The site on this archaeal methylated-DNA--protein-cysteine methyltransferase poses a mixed chemical problem. Its loops and helix are rich in lysine and arginine, interspersed with nonpolar side chains and exposed backbone. A binder must accommodate these charges while covering the nonpolar surface between them.

The target sequence is: MISLKEKINSSLKSLPKGKLTTYKSLAKKFDSHPRAVARILATNRDKSVPCYKVIRSDGKLGGYNKLLGKSKEQLIKEDRTS

The starting design is an antibody Fv: VH: EVQLQESGAELMKPGASVKISCKATGYNFAIHYMEWIKQRPGHSLEWIGEILPAINLIYYNEKVKGKVTFTADASSNTAYMQLSSLTSEDSAVYYCARDKHGMDYWGQGTTLTVSS VL: DIELTQSPATLSVTPGDSVSLSCRASQSVSNYLHWYQQKSHESPRLLIKYATTLESGIPSRFSGSGSGTDFTLSINSVETEDFGVYFCQQAQQLPFTFGGGTKLDIK

Here is the predicted structure of the unmutated complex.
């Protein structure tokens, strides 16, 4: 049985370079709720899971747990440009 | 249905400025990069740059430095490209395109003619 | 900037022929290579994304192959609606760049 956390992590790892998704889109994809997705991402400790790529569907950034030591906006910029 | 509607053709004199609009419908405008592409007659496609409206993140091709300004209005789902100090080299068709996994939807193109 | 070189510049074929179009990058773009078709007086149309993935709604006679620096767009049994110009585009890094195009003409 694959947990919601594992499904989200796998989905994020498969995002191409420079691409974003939303809490709402992930929640819909896995029959869950945006707040549940946000909780999972906020508690993530796996640096290989690009949680910074998940923003709000209204276009605001949302939170980020600073796992990689940089702001969410900076990580989005670096992913797009490098 | 995703649709990108650009503003109409422009006939301009050298030295003027023009603002081309691209109105997006049918998808979440704020969270997808909008690309701007130039195509002169008989030439290939030339990437001008892009904007991510959600956080106003903008990249310009170095070749258009100082020529082009991008803006976006999330309330109207419209991206804008302003071209300044027009010359005949700016005569082209200008496209907006959504970048999702490749540029999957394109505007119809805006023809700009700059003549003295 | 990553330069994309397309060959041949023009390819004249009869409907029913199978063809291959080449795109070569000046440095690796991994699989971040897209193919577009542009017919006369129309906007470009996305055909192939990420080198090999067929865009939804594109006929299966189109296929893409390659990775790194050498890429191929193949059309199995060309149809009359396939005539036009084909561009490759790299999305590995900014600035995005396009190839010079291959014009597919009726013989």
């Amino acid at each position: 049985m694959i947990s919601l956390k594992e499904k989200i992590n796998s989905s994020l790892k498969s995002l191409p370079k420079g691409k974003l998704t939303t809490y709402k889109s992930l929640a819909k994809k896995f029959d869950s709720h945006p707040r549940a997705v946000a909780r999972i991402l906020a508690t993530n400790r796996d640096k290989s899971v690009p949680c910074y790529k998940v923003i709000r569907s209204d276009g605001k950034l949302g939170g980020y747990n600073k796992l990689l030591g940089k702001s969410k906006e900076q990580l989005i910029k670096e992913d797009r440009t490098s | 249905e995703v649709q990108l509607q650009e503003s109409g053709a422009e006939l301009m004199k050298p030295g003027a400025s023009v603002k081309i609009s691209c109105k997006a419908t049918g998808y979440n405008f704020a969270i997808h990069y909008m690309e701007w592409i130039k195509q002169r007659p008989g030439h290939s496609l030339e990437w001008i740059g892009e904007i991510l409206p959600a956080i106003n993140l903008i990249y310009y091709n170095e070749k258009v430095k100082g020529k082009v300004t991008f803006t976006a209005d999330a309330s109207s789902n419209t991206a804008y490209m302003q071209l300044s100090s027009l010359t005949s080299e700016d005569s082209a068709v200008y496209y907006c395109a959504r970048d999702k996994h490749g540029m999957d939807y394109w505007g119809q193109g805006t023809t700009l003619t700059v003549s003295s | 900037d990553i330069e994309l070189t397309q060959s041949p510049a023009t390819l004249s074929v009869t409907p029913g022929d199978s063809v291959s179009l080449s795109c070569r990058a000046s440095q690796s773009v991994s699989n971040y290579l897209h193919w577009y078709q542009q017919k006369s007086h129309e906007s470009p149309r996305l055909l192939i994304k990420y080198a090999t993935t067929l865009e939804s709604g594109i006929p299966s006679r189109f296929s893409g192959s390659g990775s790194g620096t050498d890429f191929t767009l193949s059309i199995n049994s060309v149809e009359t609606e396939d005539f036009g110009v084909y561009f490759c585009q790299q999305a590995q890094q900014l600035p995005f760049t396009f190839g010079g195009g291959t014009k597919l003409d009726i013989k």

Heavy- and light-chain residues carry the prefixes H: and L:, and target residues carry none. Numbering runs sequentially along each chain rather than following an antibody scheme. All structures here are computed, so every effect on binding is a prediction rather than a measurement.

## Variant 1: L:Y32W

L:Y32W, in CDR-L1, is predicted to be severely damaging. The original tyrosine lies against K17 and hydrogen-bonds to its backbone. Tryptophan is bulkier and lacks the hydroxyl, so it may fit this loop poorly, but the variant yields no reliable binding mode in which to check.

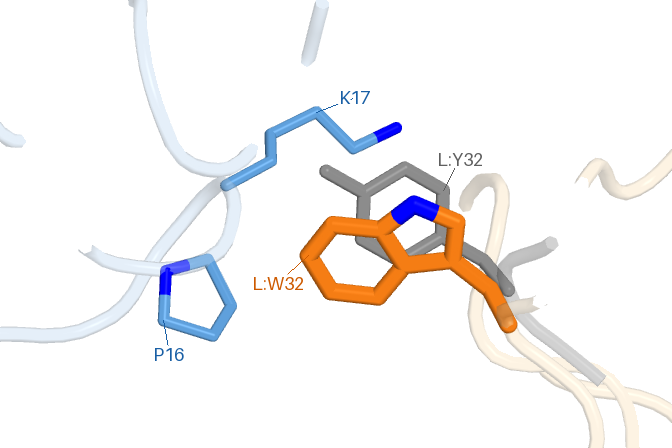
L:Y32W beside P16 and K17, with the old side chain gray, the new one orange and target residues blue. Each close-up shows one of several predicted models, with close polar atoms joined by dashes; the text follows the consensus of the predictions, so the two can differ.

## Variant 2: L:A91G

The CDR-L3 mutation L:A91G is predicted to be harmless. Neither alanine nor glycine makes lasting contact with the target. L:F96 comes to rest against R80, without evident benefit, and the starting design is retained.

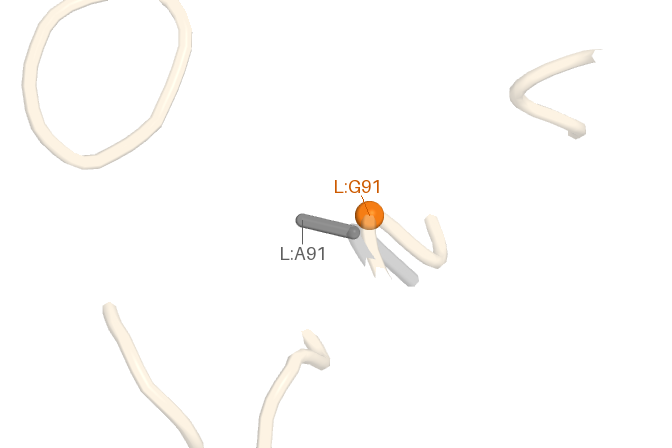
L:A91G, with no target residue near enough to be drawn.

## Variant 3: H:K100A and L:Y50V

With H:K100A in CDR-H3 and L:Y50V in CDR-L2, the modelled interaction gets weaker. The backbone hydrogen bond from H:K100 to K19 disappears, and valine does not reach P16 as tyrosine did. L:Y32 also loses its hydrogen bond to K17, although H:I31 gains contact with T22. A looser hold on the P16–K19 loop is the likely cause, but the two mutations' shares are unknown.

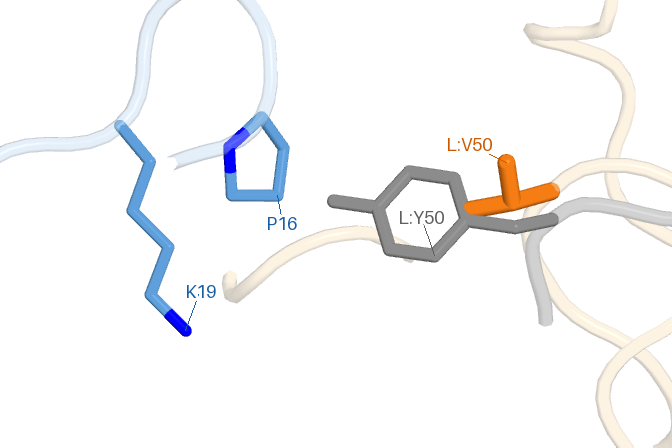
L:Y50V with P16 and K19.

## Variant 4: H:I31V

H:I31V, in CDR-H1, is predicted to be tolerated. The shorter valine keeps the nonpolar contact with I55 and also touches T22. Either branched side chain seems adequate, and isoleucine stays.

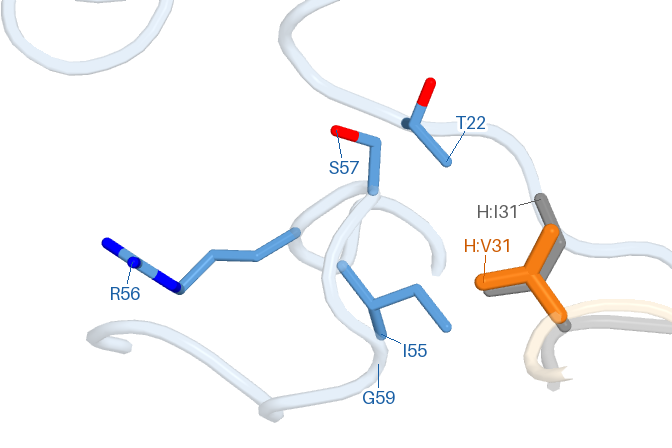
H:I31V amid T22, I55, R56, S57 and G59.

## Variant 5: H:L52F

Introducing H:L52F into CDR-H2 leaves predicted binding about the same. Leucine only grazes L20, whereas phenylalanine lies against both L20 and I55, and L:Y32 picks up contact with P16. The ring suits these nonpolar neighbours, but the added contact brings no clear gain and is not kept.

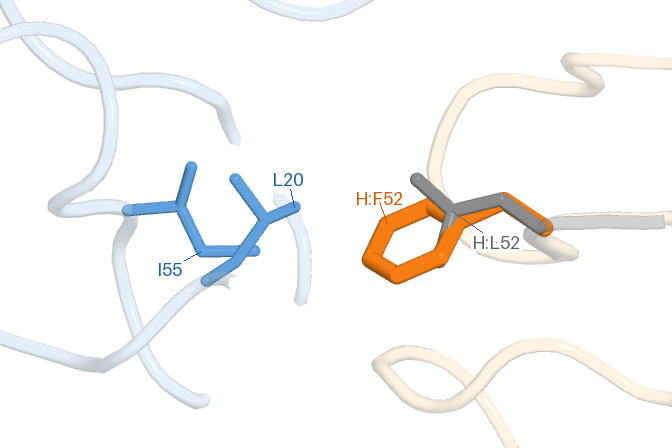
H:L52F next to L20 and I55.

## Variant 6: H:D99S and L:F96T

Together, H:D99S in CDR-H3 and L:F96T in CDR-L3 are predicted to diminish binding sharply. H:D99 forms salt bridges with K19 and R80, linking the loop and helix of the site, while L:F96 brushes R80. No dependable complex emerges for the variant. Loss of the carboxylate is a plausible cause, though the aromatic ring is removed at the same time.

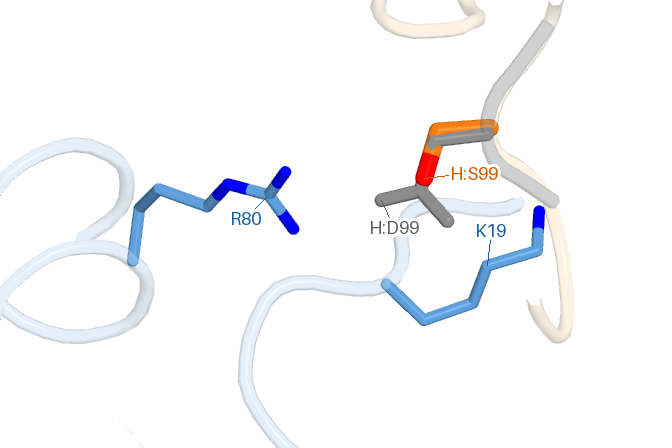
H:D99S with K19 and R80.

## Variant 7: H:A54L

H:A54L, in CDR-H2, is predicted to be tolerated. Alanine touches G59, and leucine extends this contact to I55 and K60. Meanwhile H:I55 shifts from L61 to E73, and L:F96 meets R80. There appears to be room for a larger side chain, but the rearrangement offers no net advantage, so alanine remains.

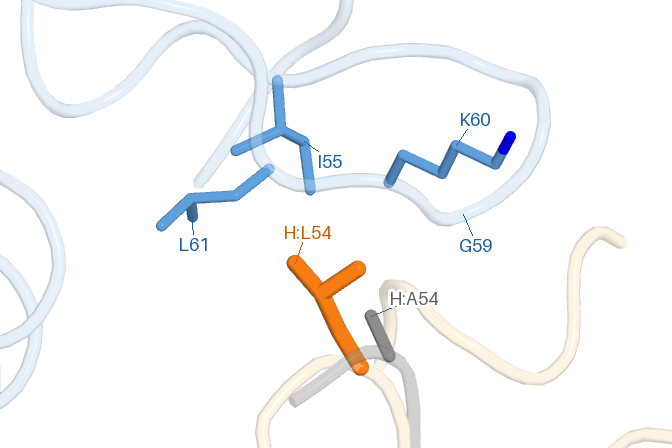
H:A54L near I55, G59, K60 and L61.

## Variant 8: H:Y59F and L:Y50F

Pairing H:Y59F in CDR-H2 with L:Y50F is predicted to be harmful. Each mutation removes a hydroxyl and preserves a ring. H:F59 still covers R80 and T81 and adds K77, while L:F50 stays on P16. Elsewhere H:H101 gains contact with K19, and L:Y32 no longer nestles against K17. These mixed changes do not identify the cause.

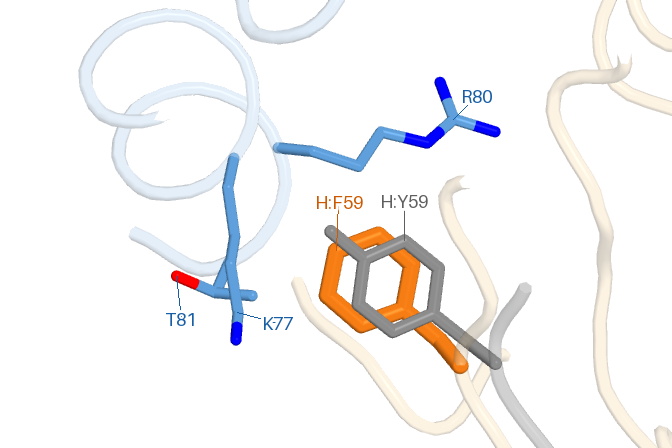
H:Y59F alongside K77, R80 and T81.

## Variant 9: L:Y50F

With L:Y50F alone, the modelled interaction gets weaker. Both rings lie against P16, so the contacts do not explain the loss, although the comparison suggests that the hydroxyl matters. This mutation could account for the previous result, leaving the effect of H:Y59F unresolved.

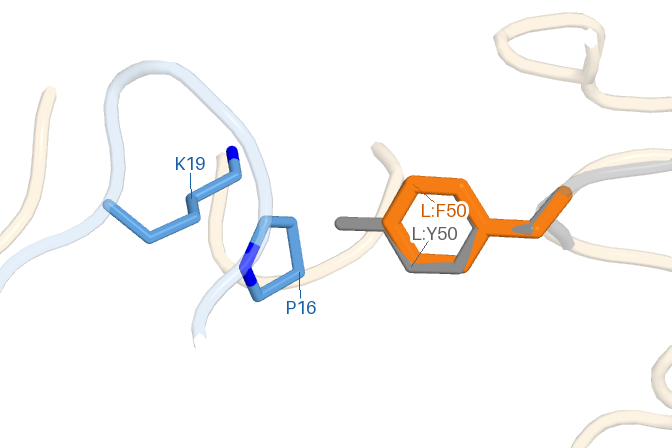
L:Y50F with P16 and K19.

## Variant 10: L:Q92D

L:Q92D, in CDR-L3, is predicted to boost binding. Glutamine makes a backbone hydrogen bond with K17, and aspartate preserves it while adding a salt bridge to the same lysine. Because the mutation stands alone, the gain can reasonably be attributed to this charge pairing. The variant becomes the best design so far.

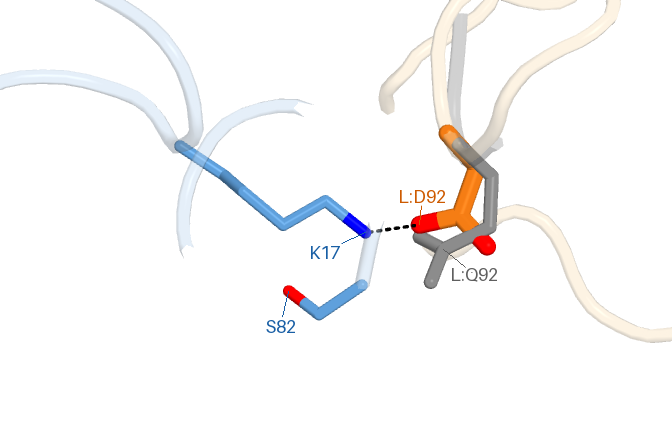
L:Q92D near K17 and S82.

## Variant 11: H:Y59H and L:Y50E

The combination of H:Y59H and L:Y50E is predicted to be highly damaging. In the best design so far, H:Y59 hydrogen-bonds to the K77 backbone; histidine loses this bond but still touches R80 and T81. Glutamate scarcely reaches P16, and the backbone hydrogen bond from H:K100 to K19 is lost. An acid seems a poor substitute for a ring facing proline, although either mutation may contribute.

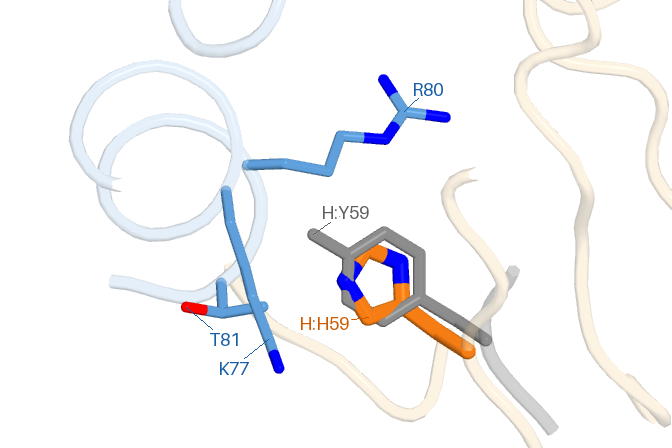
H:Y59H beside K77, R80 and T81.

## Variant 12: H:D99W and L:F96W

When H:D99W and L:F96W are introduced together, the modelled interaction gets much weaker. They replace the aspartate that bridges K19 and R80 and the phenylalanine that now rests against R80. The variant cannot be placed on the target with confidence. Lost charge pairing and crowding are both plausible explanations.

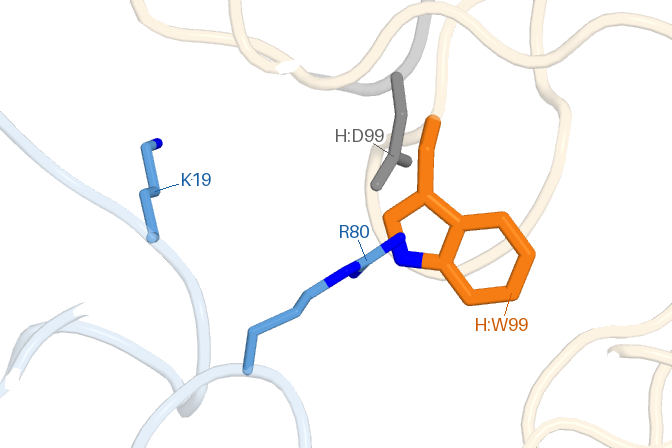
H:D99W with K19 and R80.

## Variant 13: H:Y59L and H:H101D

H:Y59L, combined with H:H101D in CDR-H3, is predicted to be advantageous. Leucine keeps contact with T81 but gives up R80 and the hydrogen bond to K77. H:H101 touched P16, whereas the aspartate lies along K19 and forms a salt bridge with it. K19 in turn loses its bonds to H:D99 and H:K100, and L:Y32 gains contact with P16.

Giving K19 and R80 separate aspartates may be favorable, but neither mutation is tested alone. Both are carried forward with L:Q92D.

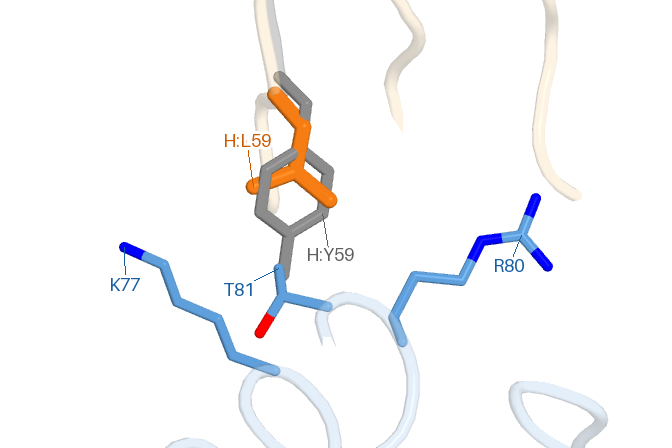
H:Y59L with K77, R80 and T81.

## Variant 14: H:A54I and L:A91G

Adding H:A54I and L:A91G is predicted to be helpful. Isoleucine extends alanine's contact with G59 to K60 and L61, while glycine, like the alanine before it, stays clear of the target. H:I31 gains contact with G59, and L:F96 with R80.

Better coverage of G59–L61 may contribute, yet leucine at this position gave no gain. L:A91G was neutral alone, but in an earlier background, so the credit remains with the pair. Both join the best design so far.

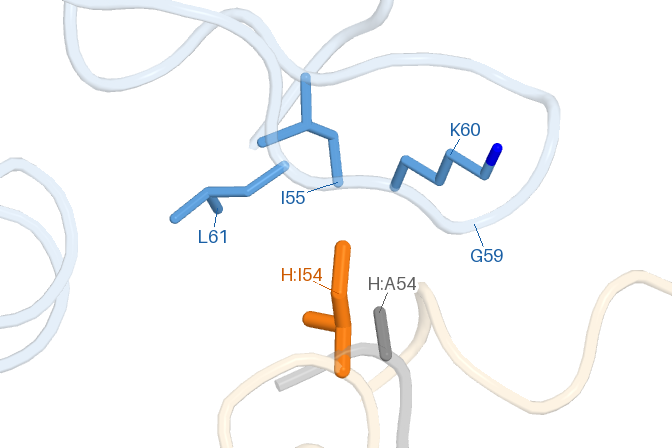
H:A54I among I55, G59, K60 and L61.

## Variant 15: H:N28L and H:L59Y

H:N28L in CDR-H1, together with the reversion H:L59Y, is predicted to diminish binding. Asparagine hydrogen-bonds to the S57 backbone, whereas leucine can only lean against that residue. The restored tyrosine touches T81, as leucine did, without recovering its earlier contacts, and H:I31 leaves G59. The missing hydrogen bond is a likely cost, though the reversion may share responsibility.

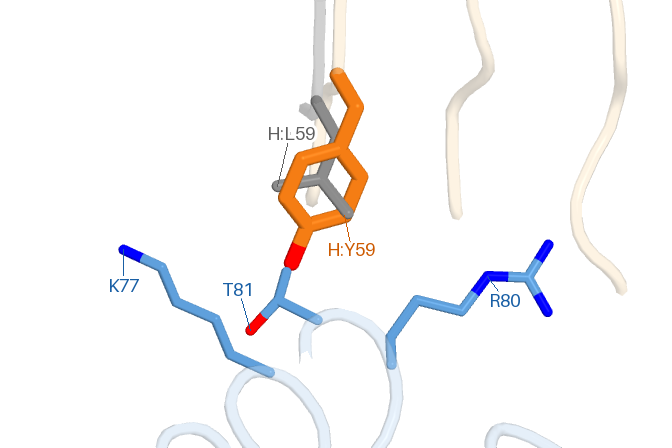
H:L59Y next to K77, R80 and T81.

## Variant 16: H:Y33F and L:Y32R

H:Y33F in CDR-H1 and L:Y32R are jointly predicted to be harmful. Phenylalanine preserves the contact with R80. Arginine, however, forfeits the tyrosine's fit against P16 and K17 and its backbone hydrogen bond, and brings a positive charge close to K17. H:I54 gains contact with I55. Repulsion and lost contacts at L:R32 offer the simplest explanation, although H:Y33F is not tested separately.

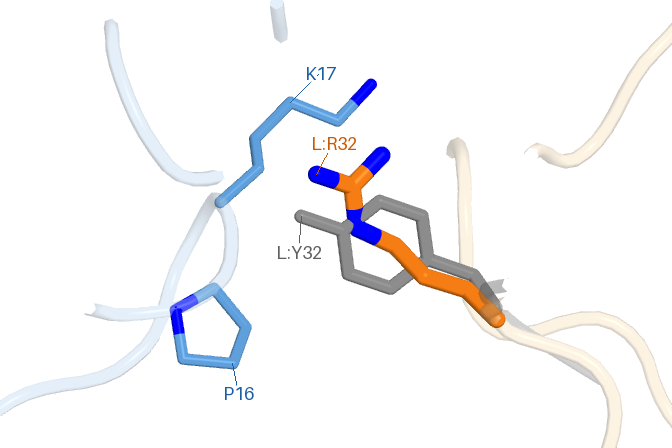
L:Y32R beside P16 and K17.

## The final design

The best design overall is variant 14, which carries H:A54I, H:Y59L, H:H101D, L:A91G and L:Q92D. It is predicted to bind much better than the starting design, and its interface is modelled with confidence.

Its sequence is: VH: EVQLQESGAELMKPGASVKISCKATGYNFAIHYMEWIKQRPGHSLEWIGEILPIINLILYNEKVKGKVTFTADASSNTAYMQLSSLTSEDSAVYYCARDKDGMDYWGQGTTLTVSS VL: DIELTQSPATLSVTPGDSVSLSCRASQSVSNYLHWYQQKSHESPRLLIKYATTLESGIPSRFSGSGSGTDFTLSINSVETEDFGVYFCQQGDQLPFTFGGGTKLDIK

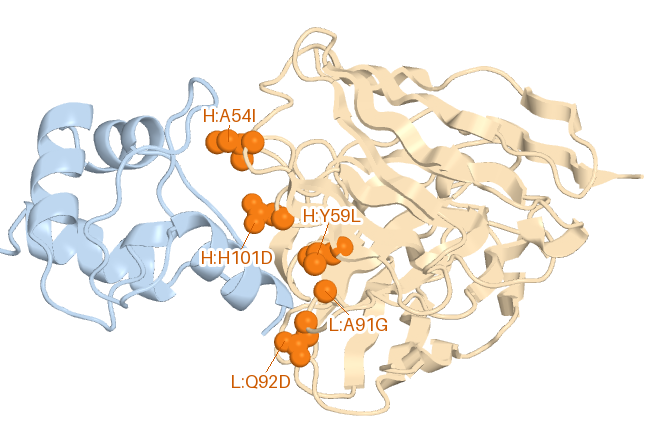
The final complex, with the target pale blue, the binder pale orange and side chains that differ from the start shown as orange spheres.

## What this target wants from a binder

The predictions favor acidic side chains placed directly against the target's positive charges. H:E35, H:E50 and H:D99 pair with R80, which is flanked by the rings of H:Y33 and L:F96. H:D101 pairs with K19 and L:D92 with K17, the latter being the only gain isolated to a single mutation.

At P16 and K17, the models prefer tyrosine at both L:32 and L:50, where even another aromatic residue is unfavorable. Elsewhere, aliphatic side chains supply the fit: H:I31, H:L52, H:I54 and H:I55 cover L20, I55 and G59–L61, while H:L57 and H:L59 meet K77 and T81 on the helix. H:28 appears best left as a polar partner for the S57 backbone.

The predictions argue against replacing H:D99 and L:F96 together, placing a positive charge beside K17, or trading the ring on P16 for a small or acidic side chain. Extra nonpolar contact is often tolerated, but does not by itself promise stronger predicted binding.